Design review of an antibody Fv against a Streptomyces ESX-1 secretion-associated protein

The binder covered a patch of this ESX-1 secretion-associated protein where a helical face met two loops, exposing tyrosines, charged side chains and open stretches of backbone.

Target sequence, possibly one domain of the protein: MTNANPTDLAGKAAEAVRNLNHATQAAKGNLIYPGDAYKVVASLRTLTQRLPQSFDQLSGFLGTLVKTGAVTADYGAPGDHLAEARSALASAAIITQTLTEHLDRTHNALAPLGWSGPLPDDDHDL

Starting Fv: VH: QVQLQQPGAELVMPGASVKLSCKASGYTFTGYRMHWVKQRPGEGLEWIGEIFPGRGVTNDNQKFKGKATLTVDKSSSTAYMQLSSLTSEDSAVYYCARDRGRKYLADSMAYWGQGTSVTVSS VL: DIQMTQSPSSLSASLGGKVTITCKASQDVELFLAWYQHKPGKGPRLLIHYASKLAPGIPSRFSGSGSGRDYSFSISNLEPVDIATYYCLQDFSSDTFGAGTKLELK

The predicted pose of the binder on its target:
């Protein structure tokens, strides 16, 4: 990685998922073997395994802002807005762990599959 | 059984292009990915890319972007690799290889051609 | 791009002995790792796939193991026909060969 800016890194992650969605469209024909899906799911599981740490670290930063007394808000108390954001990040971390468990289930279900290829032209259904 | 036939040698001029062939037999050509691999004299193996003949979709090593172009001719069950703007760095043996396609998810290149020796003359 | 670090670059060993070659990937390759034998004038020969599975017709004196980023390949009871160059390959994402290990007999 050539850029350590968190805003840029998060933006690149979102764009990578957008590109994955385009590349996996049925019309593109890029998914052929069961193993193709297996490899994509393995990487998506790794992605979701890493997200709780980012949420926890962002929440920790917001916690340091409470102590400064320097945060302002257009309405309500700044501390209430920070607490809500931290609560939502904690919930996101928990939900992402459940997402990871489902991707792990998908990965395990694909593991025993193989590919025998298409049959001769006269016996396509075999 | 699965066979991949490649010409033994090609002698080409610098700056020119060459189109290497790999004729497949013994299986349904359109059902399995075909790979291309390079080996310079005294050096290791280097993956160039892959093509799925049934759809013509490719996955190429970025190092060979602009150098190698993978195509197929379904009617003759032949895979092709065109090398452009040839230099001495392109002098190498080039292999085609087919995926194993067996019961395991990891399909490694299992069926190999004998290779085509490309010599770019000075 | 996944890089493969193969060690050692060359080996010298006695007939009947055992050798071990290692490959380390720059990231987890999920057991998508193969081992090839290559002799001059011939196409490479698949020995091991999916880290530890013998290819058809390959003797059991060849073996592979490992997980994550770290993989090993061994030949037991070395024979003269084993003189070759050996390569690992990751085939998890955009295939990458290791640099190779040249095996010679003492």
């Amino acid at each position: 990685m050539t850029n350590a800016n968190p805003t840029d890194l998060a933006g690149k992650a979102a764009e990578a998922v957008r590109n994955l969605n385009h590349a996996t469209q049925a019309a593109k024909g890029n998914l052929i073997y069961p193993g193709d899906a297996y490899k994509v799911v393995a990487s998506l599981r790794t992605l979701t395994q890493r997200l709780p740490q980012s949420f926890d670290q962002l929440s920790g930063f917001l916690g340091t802002l409470v102590k400064t007394g320097a945060v302002t808000a257009d309405y309500g108390a700044p501390g209430d807005h920070l607490a809500e954001a931290r609560s939502a990040l904690a919930s996101a971390a928990i939900i992402t762990q459940t997402l990871t468990e489902h991707l792990d289930r998908t990965h395990n279900a694909l593991a025993p599959l193989g590919w025998s290829g298409p049959l001769p032209d006269d016996d396509h259904d075999l | 059984q699965v066979q991949l036939q490649q010409p033994g040698a090609e002698l080409v001029m610098p700056g020119a292009s060459v189109k290497l062939s790999c004729k497949a037999s013994g299986y349904t050509f359109t059902g399995y990915r075909m790979h291309w691999v390079k080996q310079r004299p005294g050096e290791g193996l280097e993956w160039i890319g892959e093509i799925f003949p049934g759809r013509g979709v490719t996955n190429d090593n970025q190092k060979f972007k602009g150098k190698a172009t993978l195509t197929v001719d379904k009617s003759s069950s032949t895979a092709y690799m065109q090398l452009s703007s040839l230099t001495s760095e392109d002098s190498a043996v080039y292999y085609c290889a087919r995926d194993r396609g067996r019961k395991y998810l990891a399909d490694s290149m299992a069926y190999w051609g004998q290779g085509t020796s490309v010599t770019v003359s000075s | 791009d996944i890089q493969m670090t193969q060690s050692p670059s060359s080996l010298s060993a006695s007939l009947g002995g055992k050798v071990t070659i290692t490959c380390k990937a720059s990231q987890d390759v999920e057991l998508f790792l193969a081992w090839y034998q290559h002799k001059p004038g011939k196409g490479p020969r698949l020995l091991i796939h999916y880290a530890s599975k013998l290819a058809p017709g390959i003797p059991s004196r060849f073996s592979g193991s490992g997980s994550g980023r770290d993989y090993s390949f061994s030949i037991s009871n070395l024979e003269p026909v084993d003189i070759a160059t050996y390569y690992c390959l990751q085939d998890f994402s955009s295939d990458t060969f290791g640099a190779g290990t040249k095996l010679e007999l003492k």

All structures and binding changes here were computed, and none was measured. Numbering runs sequentially along each chain and follows no antibody scheme.

Initially, the heavy chain lay across the target loops around Tyr33 and Trp115, while the light chain met the helix from Tyr38 to Arg45. Each mutant was made from, and compared with, the best design so far, called the template.

1. Light-chain F32Q replaced a CDR-L1 phenylalanine that rested against target Tyr38 and Lys39. The mutant was predicted to associate far less readily than the template. It could not be placed reliably on the target; presumably a flexible, polar amide was a poor substitute for the ring's flat, nonpolar face.

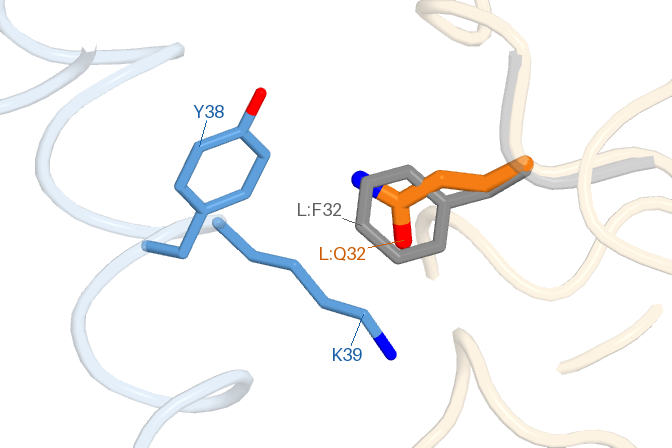
Light-chain F32Q, with the old side chain gray, the new one orange, and target Tyr38 and Lys39 blue. The close-ups each come from a single predicted structure, whose polar contacts are dashed; the text goes by what most predictions agree on, which may be fewer bonds.

2. Heavy-chain T28S/G31R altered CDR-H1, where Thr28 grazed target Pro118 and Pro120 and the Gly31 backbone hydrogen-bonded to target Trp115. With both mutations in place, predicted binding was about the same, and the template stayed. Arg31 kept the bond, which needs no particular side chain, while Ser28 made no lasting contact. The binder shifted, and heavy-chain Leu105 left target Ala111.

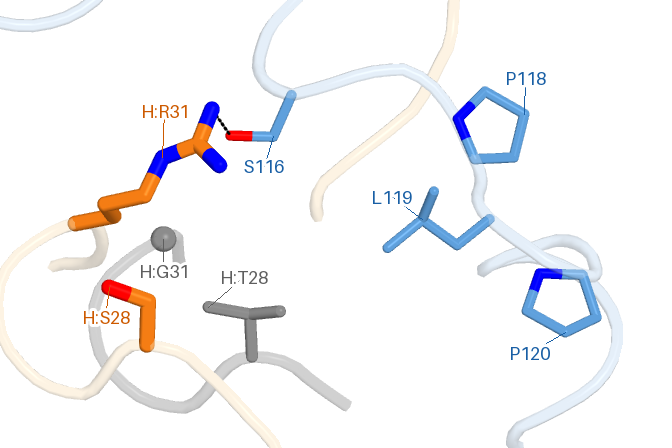
Heavy-chain T28S/G31R with target Ser116, Pro118, Leu119 and Pro120.

3. Light-chain F92E put an acid in place of the CDR-L3 ring lying on target Lys39 and Ala42. The mutant showed greatly reduced predicted binding. No dependable structure emerged, but any attraction to the lysine apparently failed to repay the lost nonpolar packing.

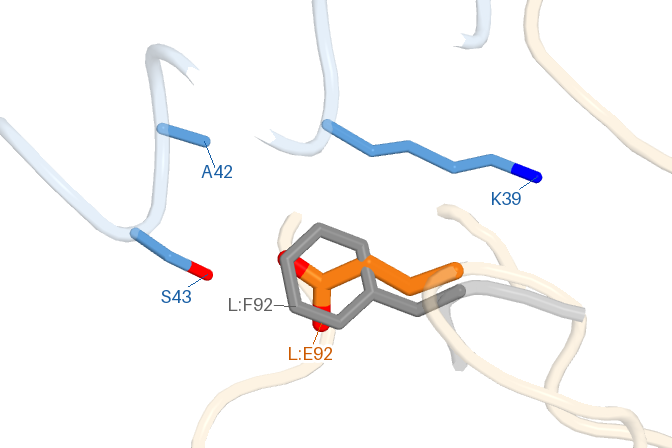
Light-chain F92E with target Lys39, Ala42 and Ser43.

4. Heavy-chain R55E reversed the charge of a CDR-H2 arginine that leaned on target Gly29 and hydrogen-bonded to the backbone there and at Leu31. The computed verdict was a severely impaired binder. Its position was uncertain, but glutamate cannot donate hydrogen bonds to backbone carbonyls as arginine does, which probably mattered.

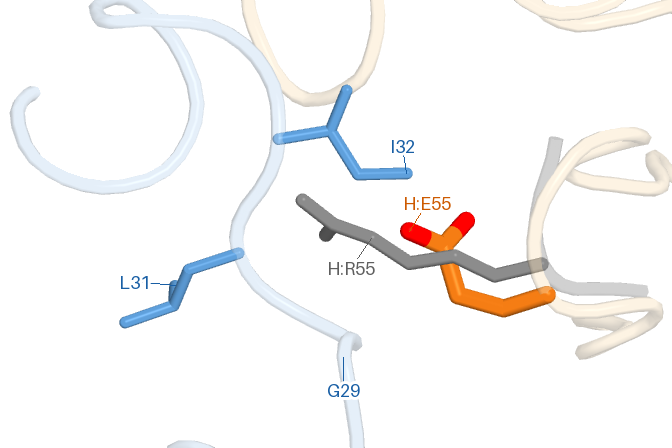
Heavy-chain R55E with target Gly29, Leu31 and Ile32.

5. Heavy-chain Y104V shortened a CDR-H3 residue that only brushed target Leu113. Predicted binding improved, and this mutant became the template. Val104 nestled against target Pro34, Gly35, Tyr38 and Leu113 and formed a backbone-to-backbone hydrogen bond with Leu113, although heavy-chain Leu105 lost target Ala111. The compact, branched side chain seemingly fitted where tyrosine could not.

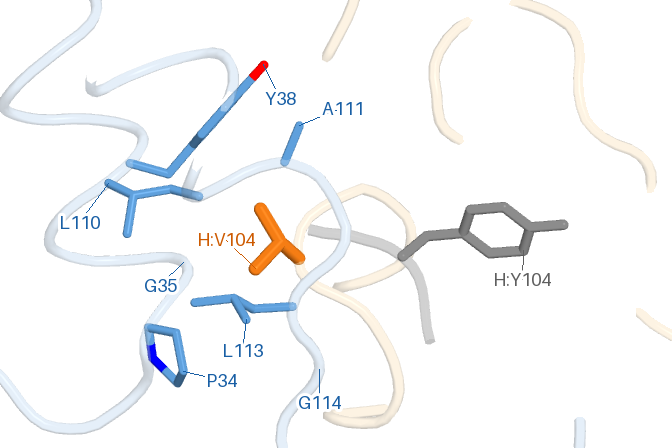
Heavy-chain Y104V with target Pro34, Gly35, Tyr38 and Leu113.

6. Heavy-chain K103W replaced a CDR-H3 lysine in glancing contact with target Leu113, Gly114 and Trp115. The mutant was expected to associate about as readily as the template and was not kept. Tryptophan settled on Leu113 and Gly114, suggesting that extra packing along this edge was worth little.

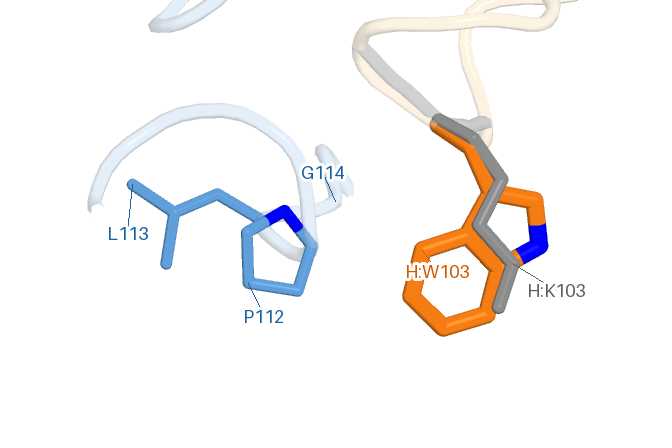
Heavy-chain K103W with target Pro112, Leu113 and Gly114.

7. Light-chain F92D exchanged the ring on target Lys39 and Ala42 for a short acid. With aspartate in place, modelled binding was far weaker. Asp92 merely skimmed target Lys39 and Ser43, and heavy-chain Arg55 lost its bond to target Leu31. New polar contacts, including a salt bridge from light-chain Asp28 to target Arg50, apparently could not replace the ring's packing.

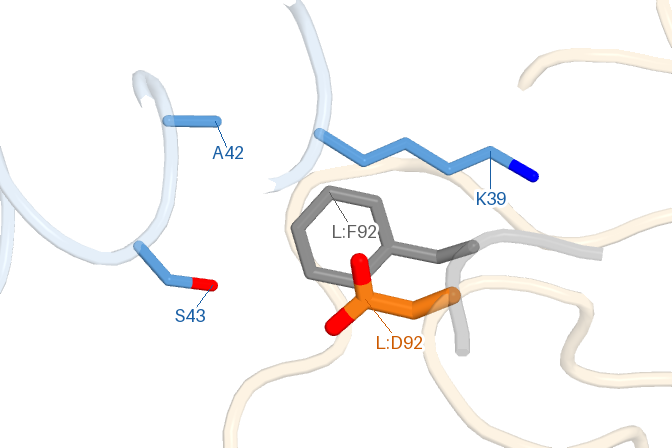
Light-chain F92D with target Lys39, Ala42 and Ser43.

8. Heavy-chain D107N/light-chain Y50N changed a CDR-H3 aspartate resting on target Tyr33 and a CDR-L2 tyrosine just reaching target Tyr38. The mutant showed essentially unchanged predicted binding, so the template stood. Neither asparagine held a contact, and heavy-chain Gly31 lost its bond to target Trp115, implying that these interactions contributed little in this template.

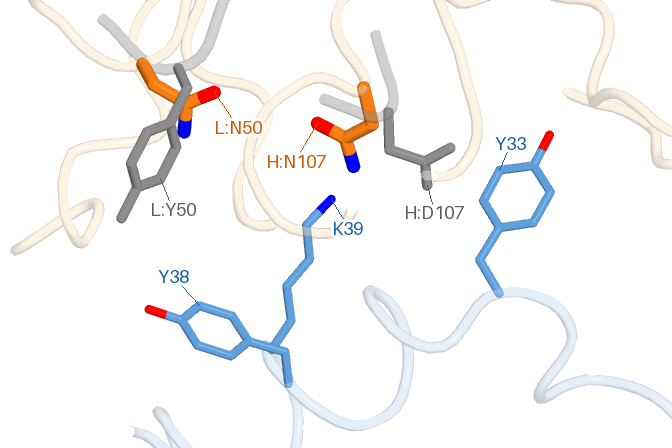
Heavy-chain D107N/light-chain Y50N with target Tyr33, Tyr38 and Lys39.

9. Heavy-chain Y111V/light-chain F92D altered a CDR-H3 tyrosine with no persistent target contact, along with the ring on target Lys39 and Ala42. The prediction was a much poorer binder, with no trustworthy placement. F92D alone had been damaging enough to account for this, leaving the effect of Y111V unknown.

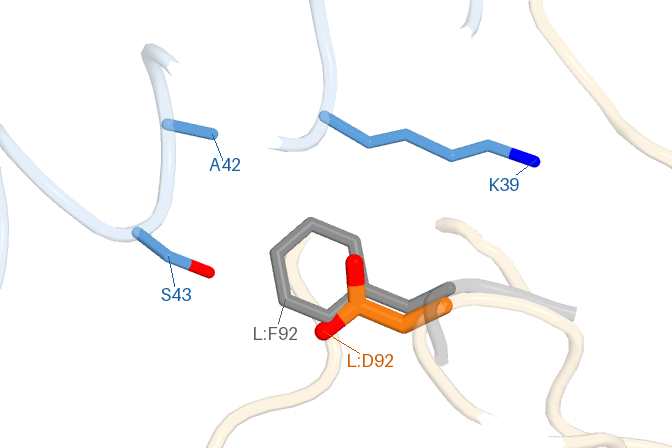
The light-chain F92D site with target Lys39, Ala42 and Ser43.

10. Light-chain F32H substituted a smaller, more polar ring for the one against target Tyr38 and Lys39. Computed binding weakened sharply. Histidine still touched both residues, but the binder shifted and heavy-chain contacts around target Tyr33 rearranged. Together with F32Q, this suggested that the site needed phenylalanine's size or hydrophobicity.

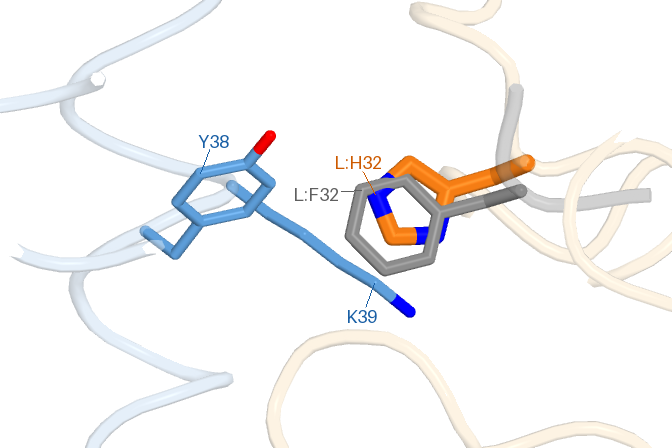
Light-chain F32H with target Tyr38 and Lys39.

11. Heavy-chain L105H replaced a CDR-H3 leucine lying against target Tyr38. The mutant was predicted to associate more readily and became the template. His105 touched target Tyr38 and Ala111 and hydrogen-bonded to the tyrosine, while heavy-chain Asp107 traded its contact with target Tyr33 for a salt bridge to Lys39. A ring able to both pack and hydrogen-bond probably suited this tyrosine better than leucine did.

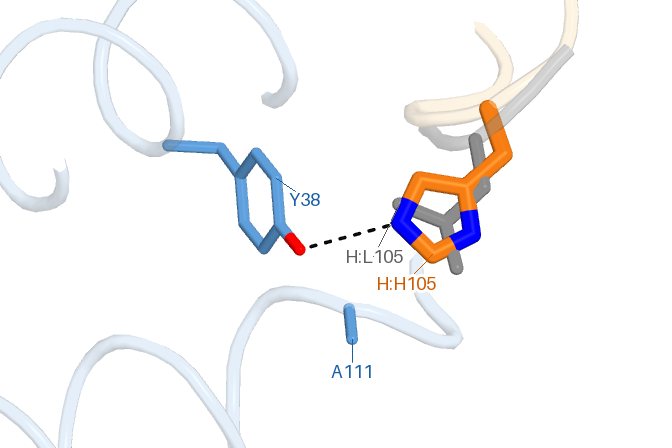
Heavy-chain L105H with target Tyr38 and Ala111.

12. Heavy-chain Y27R/Y32K made two CDR-H1 tyrosines basic. Tyr27 had no stable target contact, and Tyr32 by now only grazed target Tyr33 and Gly117. With the pair in place, predicted binding was far weaker. Arg27 stayed out of contact and Lys32 brushed Tyr33, but the binder moved and heavy-chain Arg55 lost its hold on target Gly29 and Leu31. The tyrosines may have supported the loop's shape, though neither was tested alone.

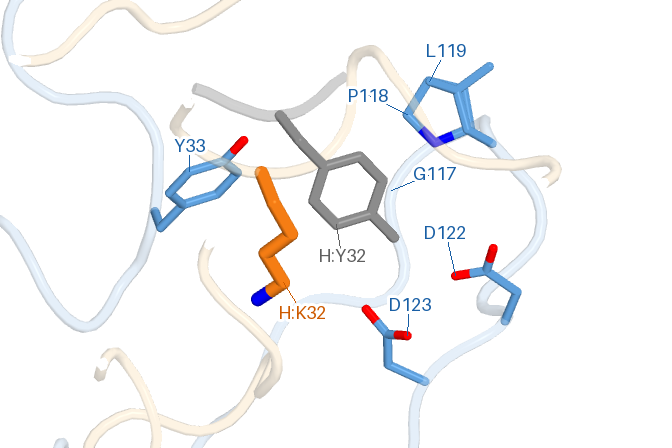
The heavy-chain Y32K site with target Tyr33, Gly117 and Pro118.

13. Heavy-chain D99I/R100K altered CDR-H3, where Asp99 touched and hydrogen-bonded to target Tyr33 and Arg100 had no regular partner on the target. The mutant showed improved predicted binding and became the template. Ile99 kept the packing without the bond, and Lys100 made no lasting contact. As the binder shifted, target Tyr33 also gained packing from heavy-chain Phe52 and a hydrogen bond with the heavy-chain Gly31 backbone. A more nonpolar enclosure of that tyrosine may have helped, but neither mutation could be credited separately.

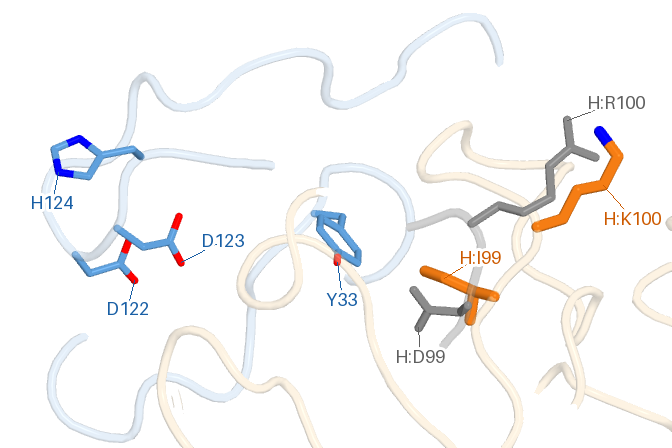
Heavy-chain D99I/R100K with target Tyr33, Asp122, Asp123 and His124.

14. Heavy-chain R33I/V104D changed the CDR-H1 arginine that lay on target Tyr33 and paired with Asp36, plus the valine seated among target Pro34, Gly35, Tyr38, Ala111 and Leu113. The computed verdict was a greatly impaired binder, and no reliable complex emerged. Losing the salt bridge, forcing a charge into a largely nonpolar site, or both could have been responsible.

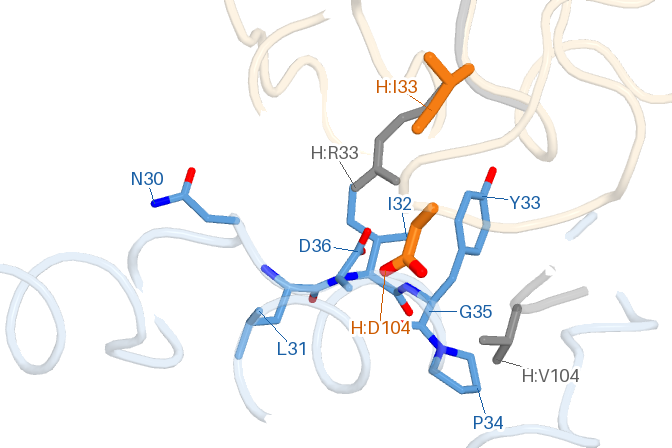
Heavy-chain R33I/V104D with target Tyr33, Pro34, Gly35 and Asp36.

15. Heavy-chain F52R replaced the CDR-H2 ring covering target Ile32 and Tyr33. Predicted binding weakened. Arg52 kept the Ile32 contact and formed a salt bridge to target Asp36, but in the shifted complex heavy-chain Arg33 lost that same partner and approached the like charge of target Lys39. Heavy-chain Arg55 also lost both original backbone bonds. The new arginine seemingly displaced more than it added.

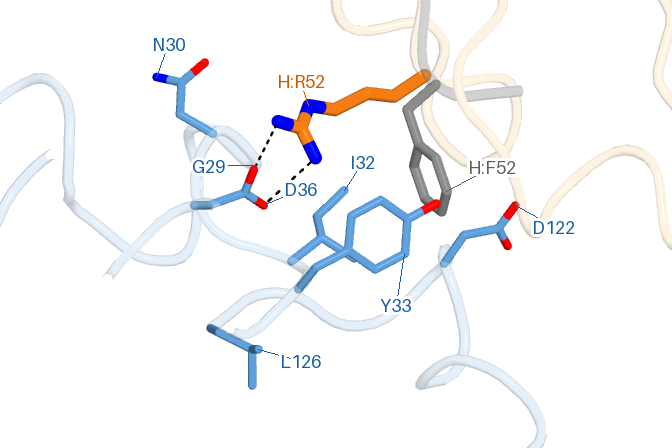
Heavy-chain F52R with target Ile32, Tyr33 and Asp36.

16. Heavy-chain G54R added a long side chain at a CDR-H2 glycine that scarcely reached target Asp122 and Asp123. The mutant was predicted to associate less readily than the template. Arg54 lay against target Leu119 and Pro120 and hydrogen-bonded to the Pro120 backbone, but neighbouring heavy-chain Arg55 lost its bonds to target Gly29 and Leu31, probably the more valuable contacts.

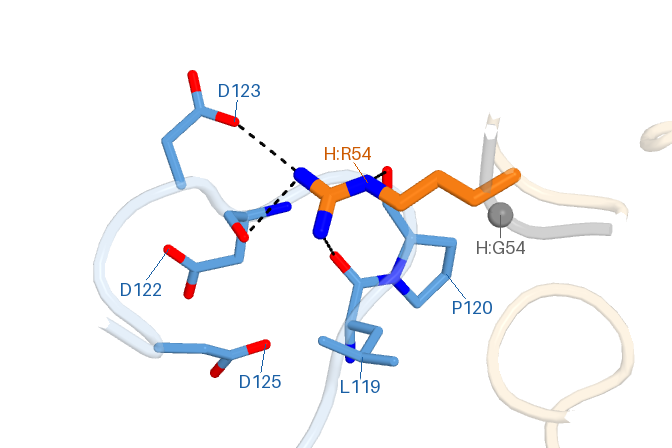
Heavy-chain G54R with target Leu119, Pro120, Asp122 and Asp123.

The best design carried heavy-chain D99I/R100K/Y104V/L105H. It was predicted to bind far better than the starting Fv, and its interface was modelled with confidence.

Final Fv: VH: QVQLQQPGAELVMPGASVKLSCKASGYTFTGYRMHWVKQRPGEGLEWIGEIFPGRGVTNDNQKFKGKATLTVDKSSSTAYMQLSSLTSEDSAVYYCARIKGRKVHADSMAYWGQGTSVTVSS VL: DIQMTQSPSSLSASLGGKVTITCKASQDVELFLAWYQHKPGKGPRLLIHYASKLAPGIPSRFSGSGSGRDYSFSISNLEPVDIATYYCLQDFSSDTFGAGTKLELK

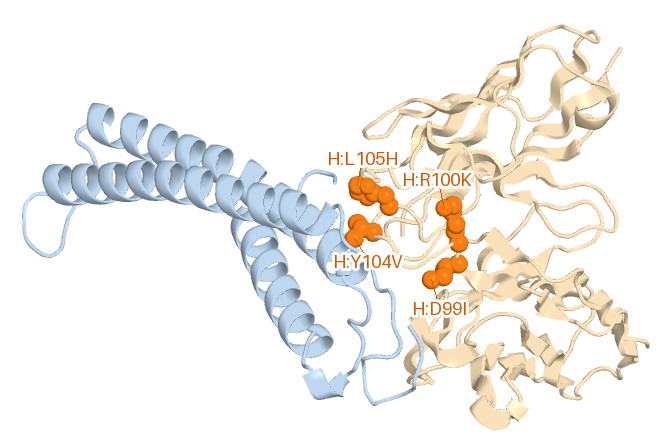
The final complex, with the target pale blue, the binder pale orange and side chains differing from the start as orange spheres.

On the heavy chain, the predictions favored a compact hydrophobic residue at 104, between target Pro34 and Leu113, and a hydrogen-bonding ring at 105 against target Tyr38. They also favored surrounding target Tyr33 with heavy-chain Phe52, Ile99 (tested only with Lys100) and Arg33, which also paired with target Asp36. Heavy-chain Arg55 appeared to anchor the target backbone at Gly29 and Leu31, since every mutant that lost either bond fared worse. On the light chain, phenylalanine was preferred at both 32 and 92, covering target Tyr38, Lys39 and Ala42.

The predictions argued against polar or acidic replacements for those two light-chain rings, an acid at heavy-chain 55, arginine at heavy-chain 52 or 54, and making heavy-chain 27 and 32 basic together. Even new salt bridges did not improve predicted binding when they came at the expense of ring packing and the Arg55 bonds.